Mutating a minibinder against an Mrr-like domain

The target was the restriction system protein Mrr-like N-terminal domain-containing protein from Nitrospiraceae.

Target sequence: MDDSSVVERGRNLIKDLKSHVIDTFSKDPRGRLQGEGLGNSEIEKLAGLEIPLDRPPSKKQEHWLTWTIVQRLVADGFVEPVFTKKTKYRLTGMSDHHT

Starting minibinder: SREYREAEREFRRVRDRFSDEEDELGINPGDDELDGPLTPAQQALVDAMFEAPQQLLANGDLLILLRAARRRRQQ

The two are predicted to dock like this:
């Protein structure tokens, strides 16, 4: 399998994964516009993205995958942080414009 | 399984690649205790870190891990 084909597959899969996470936010009232928000661990559980790594897992790197995806969605404008004592995340209302 | 353990090792290797920069910039991925928006330097690191999930998907390692997690949920 050449590198170009692998890169293209990775790009397509990440688009599907981003859409899945957006859908997950939309199905919970806390994740919708003006909701109180979902924490990183909450969205990870709801989206089915928990990775059963090492025993014991590192505290600093718990939920790394989901956190990284959520930050990308923030940068893309689909998700916004709610800055309380614990940062939570919710949809911005831009989810209907998947460009 | 051996396939799963290889995928887990690669996931950890990729995740840990950014550990020193995370410490220097005060980022703790997966931590919900941010005080505000990321600084430009923090944002640049996070943007670079996002390449890692794409790579893990492209090489199949992340799919191996996610399939195993799905099977556990069905039990």
């Amino acid at each position: 399998m050449d590198d170009s084909s692998v890169v293209e597959r990775g790009r397509n899969l990440i688009k599907d994964l981003k859409s899945h996470v957006i859908d997950t936010f939309s199905k919970d009232p806390r994740g919708r516009l003006q909701g109180e928000g979902l924490g990183n661990s909450e969205i990870e559980k709801l989206a089915g993205l928990e990775i059963p790594l090492d025993r014991p897992p590192s505290k600093k790197q718990e939920h790394w995958l989901t956190w990284t995806i959520v930050q990308r969605l923030v940068a893309d404008g689909f998700v916004e942080p709610v800055f309380t004592k614990k940062t939570k995340y919710r949809l911005t209302g831009m989810s209907d414009h998947h460009t | 399984s051996r396939e799963y353990r290889e995928a887990e090792r690669e996931f950890r290797r990729v995740r840990d690649r950014f550990s020193d920069e995370e410490d220097e910039l005060g980022i703790n991925p997966g931590d919900d205790e941010l005080d505000g928006p990321l600084t430009p330097a923090q944002q640049a690191l996070v943007d670079a870190m996002f390449e890692a999930p794409q790579q893990l998907l492209a090489n199949g390692d992340l799919l191996i891990l996610l399939r195993a997690a799905r099977r556990r949920r069905q039990q």

All structures and binding effects described here were computed, and none was measured.

The first variant, p.Asp16Leu/p.Pro29Gly/p.Asp31Asn/p.Leu66Ser, was a far poorer predicted binder than the starting design, which remained the baseline. The binder's Pro29 had rested against target Trp64 and Trp67, and its Leu66 against target Leu49 and Ile51. The variant could not be placed reliably, perhaps because glycine and serine offered too little nonpolar surface.

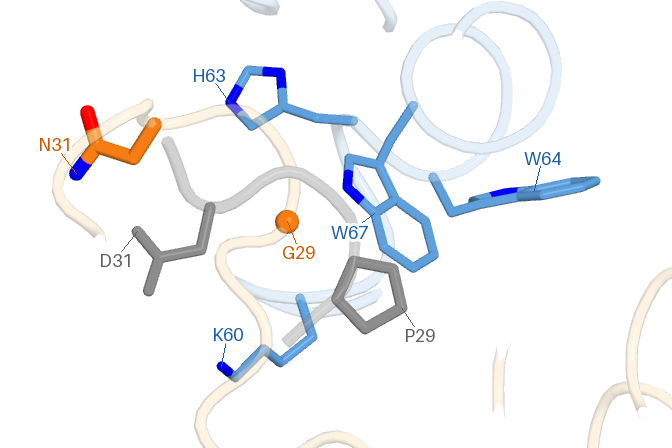
Binder mutations p.Pro29Gly/p.Asp31Asn near target Lys60, Trp64 and Trp67, with old side chains gray, new ones orange and target residues blue. Only one of the repeated predictions is pictured each time, with dashes for its possible hydrogen bonds; only those that persist from model to model count as bonds in the text.

With p.Phe11Ala/p.Arg15His/p.Gly36Val/p.Met49Tyr, computed binding went down sharply. Binder Phe11, Arg15 and Met49 had all touched target Trp64. Reshaping them together may have spoiled the fit around that ring, although the new pose was uncertain.

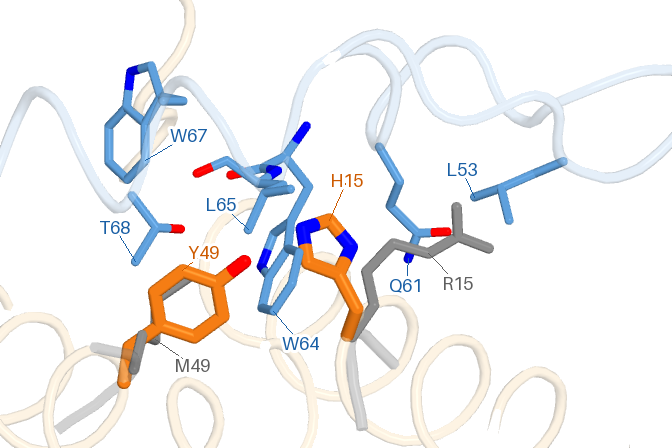
Mutations p.Arg15His/p.Met49Tyr, overlaid on the baseline pose, near target Gln61, Trp64 and Trp67.

The pair p.Glu8Leu/p.Ala58Gly was much less likely to bind, by the model, and gave no dependable pose. Binder Glu8 had hydrogen-bonded to the backbone of target Asp54, which a leucine side chain cannot do. Glycine may also have loosened helix 2 where the binder's backbone bonded to target Arg9.

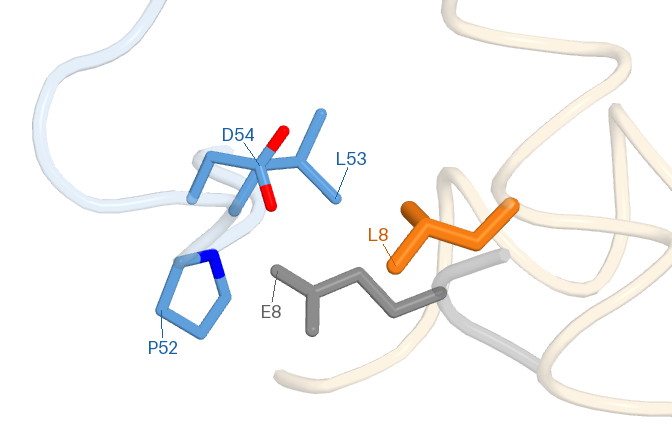
Mutation p.Glu8Leu, overlaid on the baseline pose, beside target Pro52, Leu53 and Asp54.

Next, p.Asn28Gln/p.Leu62Met proved far inferior by the score. Binder Asn28 had leaned on target Lys60, and binder Leu62 on target Leu65. Both mutations were conservative, and the contacts did not explain why the pose became uncertain.

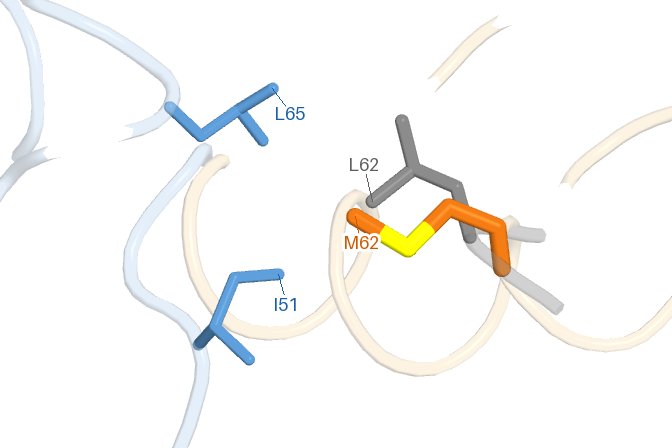
Mutation p.Leu62Met, overlaid on the baseline pose, beside target Ile51 and Leu65.

Variant p.Leu66Val/p.Arg73Leu was expected to reduce affinity greatly, and its placement was unresolved. Valine may have been too short to reach target Leu49 and Ile51, while leucine could not reproduce the hydrogen bond from binder Arg73 to the backbone of target Gly48.

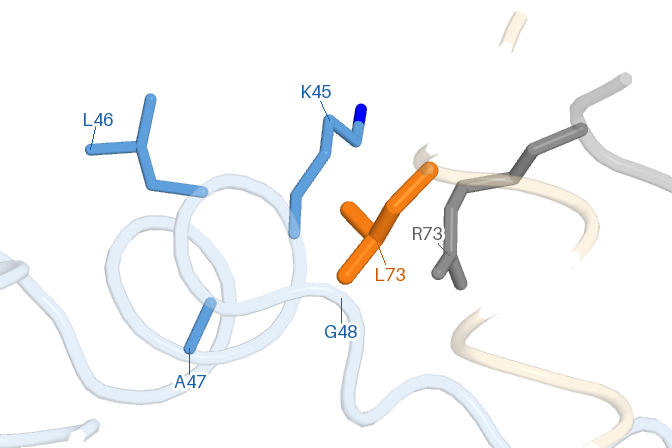
Mutation p.Arg73Leu, overlaid on the baseline pose, near target Ala47 and Gly48.

Computed binding went down with p.Asp23Lys/p.Ile27Leu/p.Asp32Arg/p.Leu34Asp. Reversing the charge at binder position 23 removed a salt bridge to target Lys60. In the binder's loop, Leu27 still met target Trp67, but positions 32 and 34 lost their backbone hydrogen bonds to target Thr87, probably weakening the loop's hold.

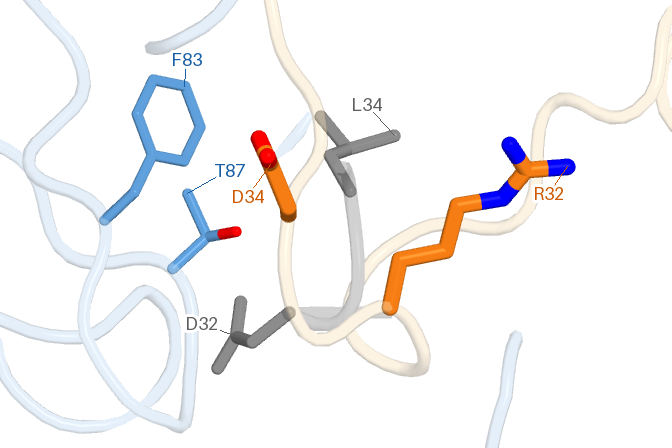
Mutations p.Asp32Arg/p.Leu34Asp near target Phe83 and Thr87, with the old binder overlaid on the new pose.

The combination p.Asp31Lys/p.Phe50Tyr was a better predicted binder and became the baseline. In helix 2, binder Tyr50 kept an aromatic ring against target Ile14, Thr68 and Arg72, while Lys31 in the binder's loop only grazed the target. Elsewhere, binder Ser19 gained a hydrogen bond to target Lys60. That bond may have helped, but neither mutation could be credited alone.

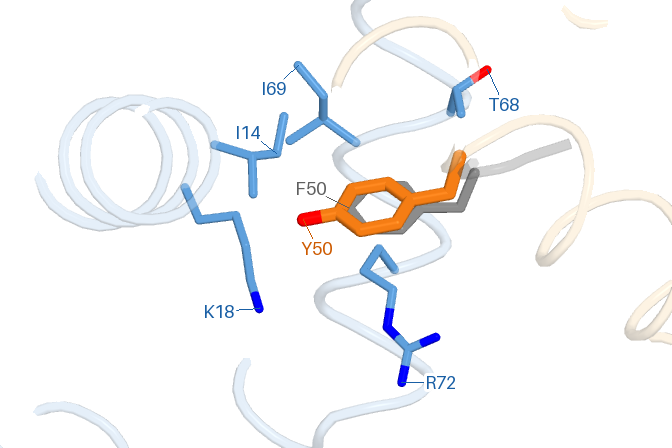
Mutation p.Phe50Tyr among target Ile14, Lys18, Thr68 and Arg72.

Against this baseline, p.Ile27Met/p.Pro29Ile/p.Ala69Gln/p.Arg72Met was far inferior by the score, with no trustworthy pose. Binder Ile27 and Pro29 had covered target Trp67, and replacing the proline may have reshaped their loop. In helix 3, methionine could replace neither binder Arg72's salt bridge to target Asp54 nor its hydrogen bond to the backbone of target Pro52.

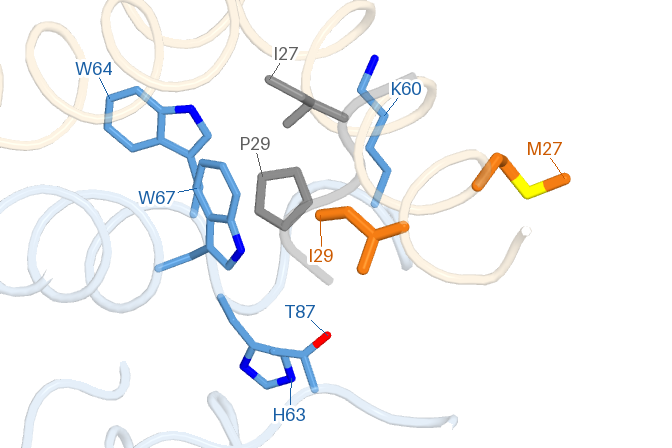
Mutations p.Ile27Met/p.Pro29Ile, overlaid on the baseline pose, near target Trp64 and Trp67.

The model rated p.Arg5Leu/p.Ile27Leu/p.Tyr50Lys/p.Leu57Lys much less likely to bind and could not place it firmly. Binder Tyr50 and Leu57 had shared target Ile14, with the leucine also reaching target Leu13 and Leu17. Charged lysines probably suited this hydrophobic patch badly.

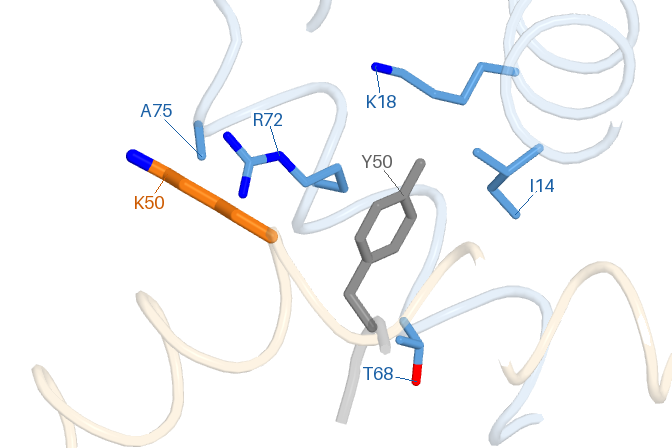
Mutation p.Tyr50Lys, overlaid on the baseline pose, near target Ile14, Lys18 and Arg72.

For p.Ser19Ala/p.Glu21Ser, computed binding went down steeply and the pose was unreliable. Binder Glu21 had made no lasting target contact, whereas Ser19 had hydrogen-bonded to target Lys60. Losing that hydroxyl was a plausible cause, though the second mutation could have affected helix 1 itself.

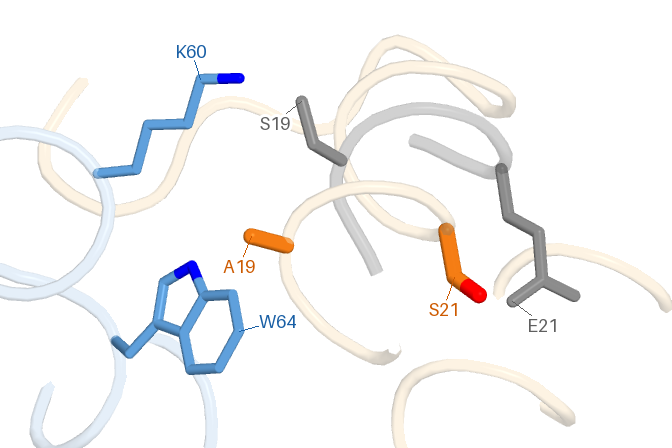
Mutations p.Ser19Ala/p.Glu21Ser near target Lys60 and Trp64.

Variant p.Glu8Lys/p.Phe11Val/p.Leu34Arg/p.Pro53Ile was expected to enhance affinity greatly, and all its mutations joined the baseline. Binder Lys8 removed a negative charge beside target Asp54 and hydrogen-bonded to the backbone of target Pro52. The smaller binder Val11 met target Leu53 instead of Trp64 and Leu65. In the binder's loop, Arg34 kept the backbone bond to target Thr87, added hydrogen bonds to target Gln71 and Tyr89, and lay against target Phe83. Binder Ile53 touched target Ile14, Trp64, Leu65 and Thr68, and removing the proline may also have steadied helix 2. Their separate contributions remained unknown.

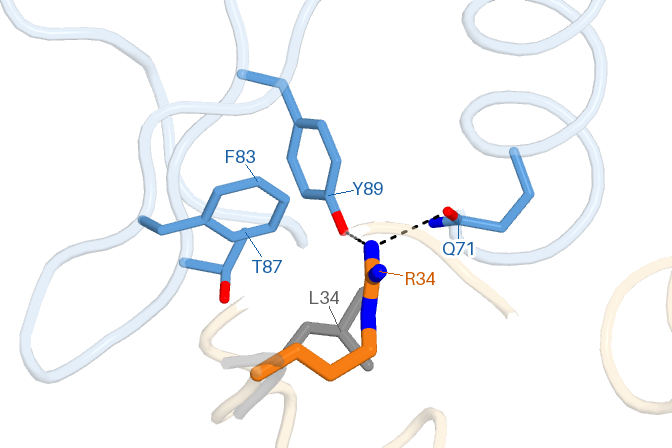
Mutation p.Leu34Arg among target Gln71, Phe83, Thr87 and Tyr89.

The next variant, p.Tyr50Glu/p.Leu63Ala, was a poorer predicted binder. Binder Glu50 formed salt bridges with target Lys18 and Arg72 but lost the tyrosine's contact with target Ile69, and binder Ala63 no longer reached target Leu13. The new charge pairs apparently did not make up for the lost nonpolar contact.

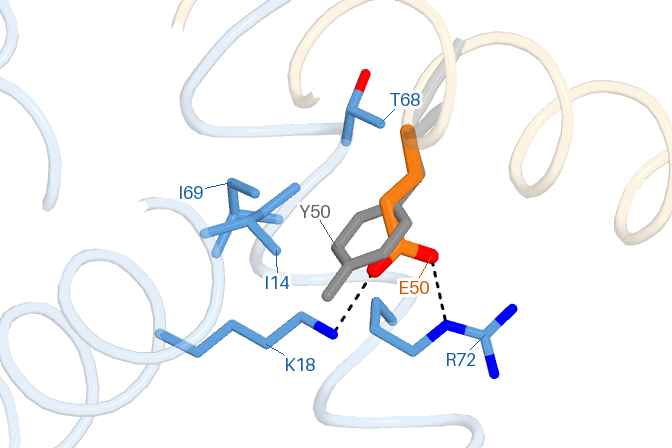
Mutation p.Tyr50Glu near target Ile14, Lys18, Ile69 and Arg72.

Computed binding was essentially unchanged by p.Gln43Arg/p.Leu65Val, so the baseline stayed. Binder Val65 still touched target Ile51, and binder Arg43 gained a hydrogen bond to the backbone of target Gln71. However, binder Asp47 lost its salt bridge to target Arg72, so gains and losses may have cancelled.

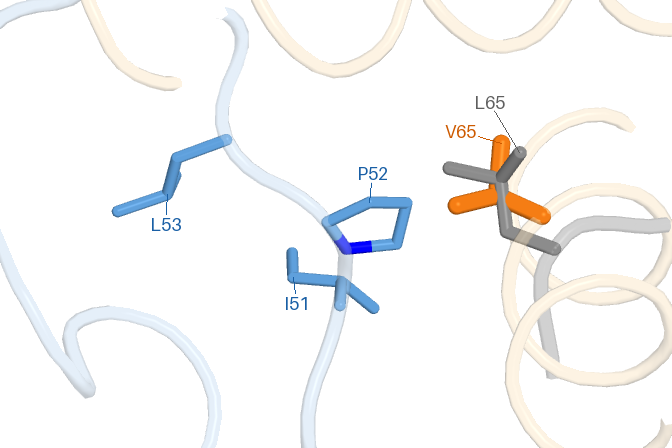
Mutation p.Leu65Val beside target Ile51, Pro52 and Leu53.

Variant p.Arg15Pro/p.Ala58Met was about equal to the baseline by the score and was not kept. Binder Pro15 still met target Gln61 and Trp64 but gave up the arginine's salt bridge to target Asp54. Binder Lys8 formed one instead, possibly compensating. Binder Met58 traded contacts with target Val6 and Arg9 for one with target Gly10.

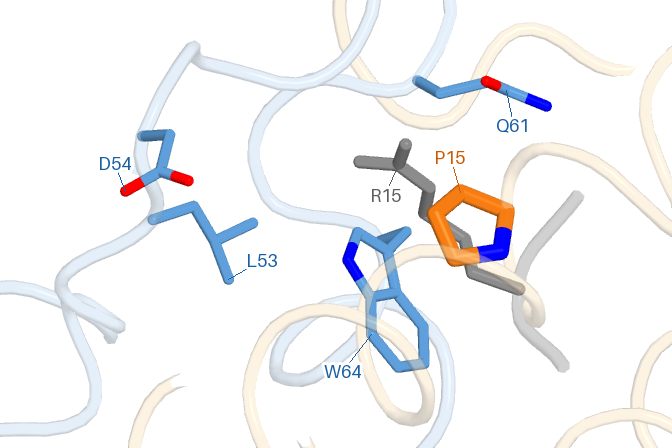
Mutation p.Arg15Pro near target Asp54, Gln61 and Trp64.

With p.Lys8Arg/p.Ile27Ala/p.Arg34Ile/p.Leu38Phe, the binder was far less likely to bind, by the model. Its Arg8 gained a salt bridge to target Asp54, and its Phe38 reached target Trp67. Yet binder Ala27 lost that tryptophan, and of position 34's contacts only the backbone bond to target Thr87 survived. These losses in the loop probably outweighed the gains.

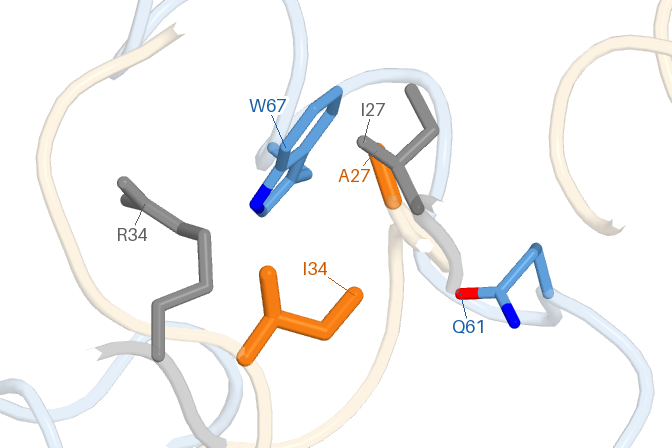
Mutations p.Ile27Ala/p.Arg34Ile with target Gln61 and Trp67, the old binder overlaid on the new pose.

The set p.Val11Ser/p.Arg15Gln/p.Glu33Trp/p.Tyr50Phe was expected to reduce affinity. Binder Ser11 and Gln15 both lost target Leu53, and the glutamine also lost the bonds to target Asp54 and Gln61. Binder Phe50 kept the ring's contacts but lacked the hydroxyl that had bonded to target Lys18. A new contact between binder Trp33 and target Lys86 seemingly did not compensate.

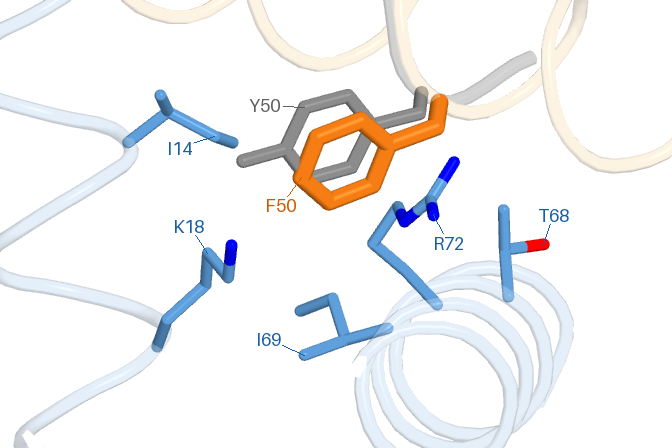
Mutation p.Tyr50Phe among target Ile14, Lys18, Ile69 and Arg72.

Variant p.Tyr50Lys/p.Leu56Phe was a much poorer predicted binder, without a credible pose. Binder Leu56 had only brushed target Trp64. Lysine at binder position 50 removed the ring and would have brought positive charge near target Lys18 and Arg72, a likely mismatch, although crowding by the new phenylalanine could not be excluded.

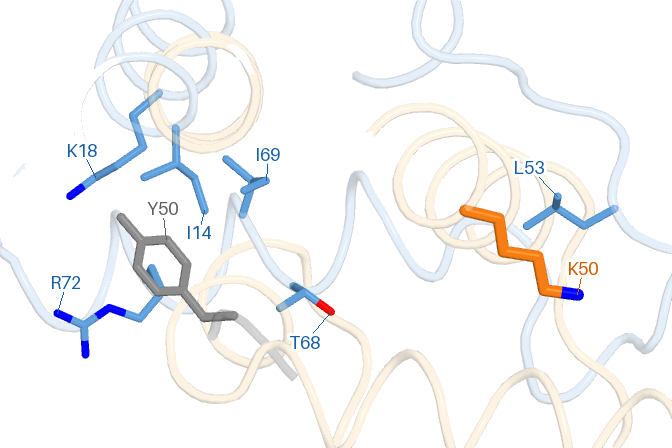
Mutation p.Tyr50Lys, overlaid on the baseline pose, near target Lys18, Ile69 and Arg72.

The best design therefore carried p.Glu8Lys/p.Phe11Val/p.Asp31Lys/p.Leu34Arg/p.Phe50Tyr/p.Pro53Ile. It was far superior to the start by the score, and its interface was modelled with confidence.

Final minibinder: SREYREAKREVRRVRDRFSDEEDELGINPGKDERDGPLTPAQQALVDAMYEAIQQLLANGDLLILLRAARRRRQQ

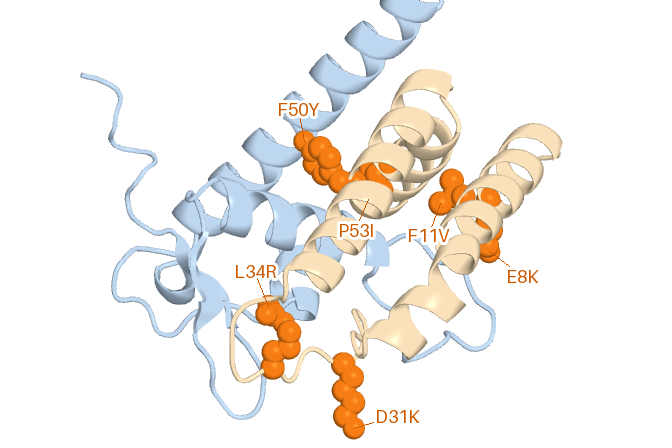
The final complex, with the target pale blue, the binder pale orange and side chains that differ from the start as orange spheres.

Overall, the predictions favored hydrophobic cover of target Leu13, Ile14, Ile51, Trp64, Leu65 and Trp67, supplied by binder Ile27, Pro29, Ile53, Leu57, Leu62, Leu63 and Leu66. At binder position 50 they favored an aromatic ring, with tyrosine also able to bond to target Lys18. Polar contacts surrounded this core: binder Lys8 at target Pro52, binder Ser19 and Asp23 at target Lys60, and binder Asp32 and Arg34 at target Thr87 and Tyr89. Binder positions 15, 43, 58 and 65 tolerated some substitutions.

Because mutations always came in groups, the warnings remained inferences. The predictions disfavored charged residues at binder positions 50 and 57, smaller side chains at 27, 63 and 66, replacing Pro29, and giving up the polar contacts of the binder's loop or those with target Lys60.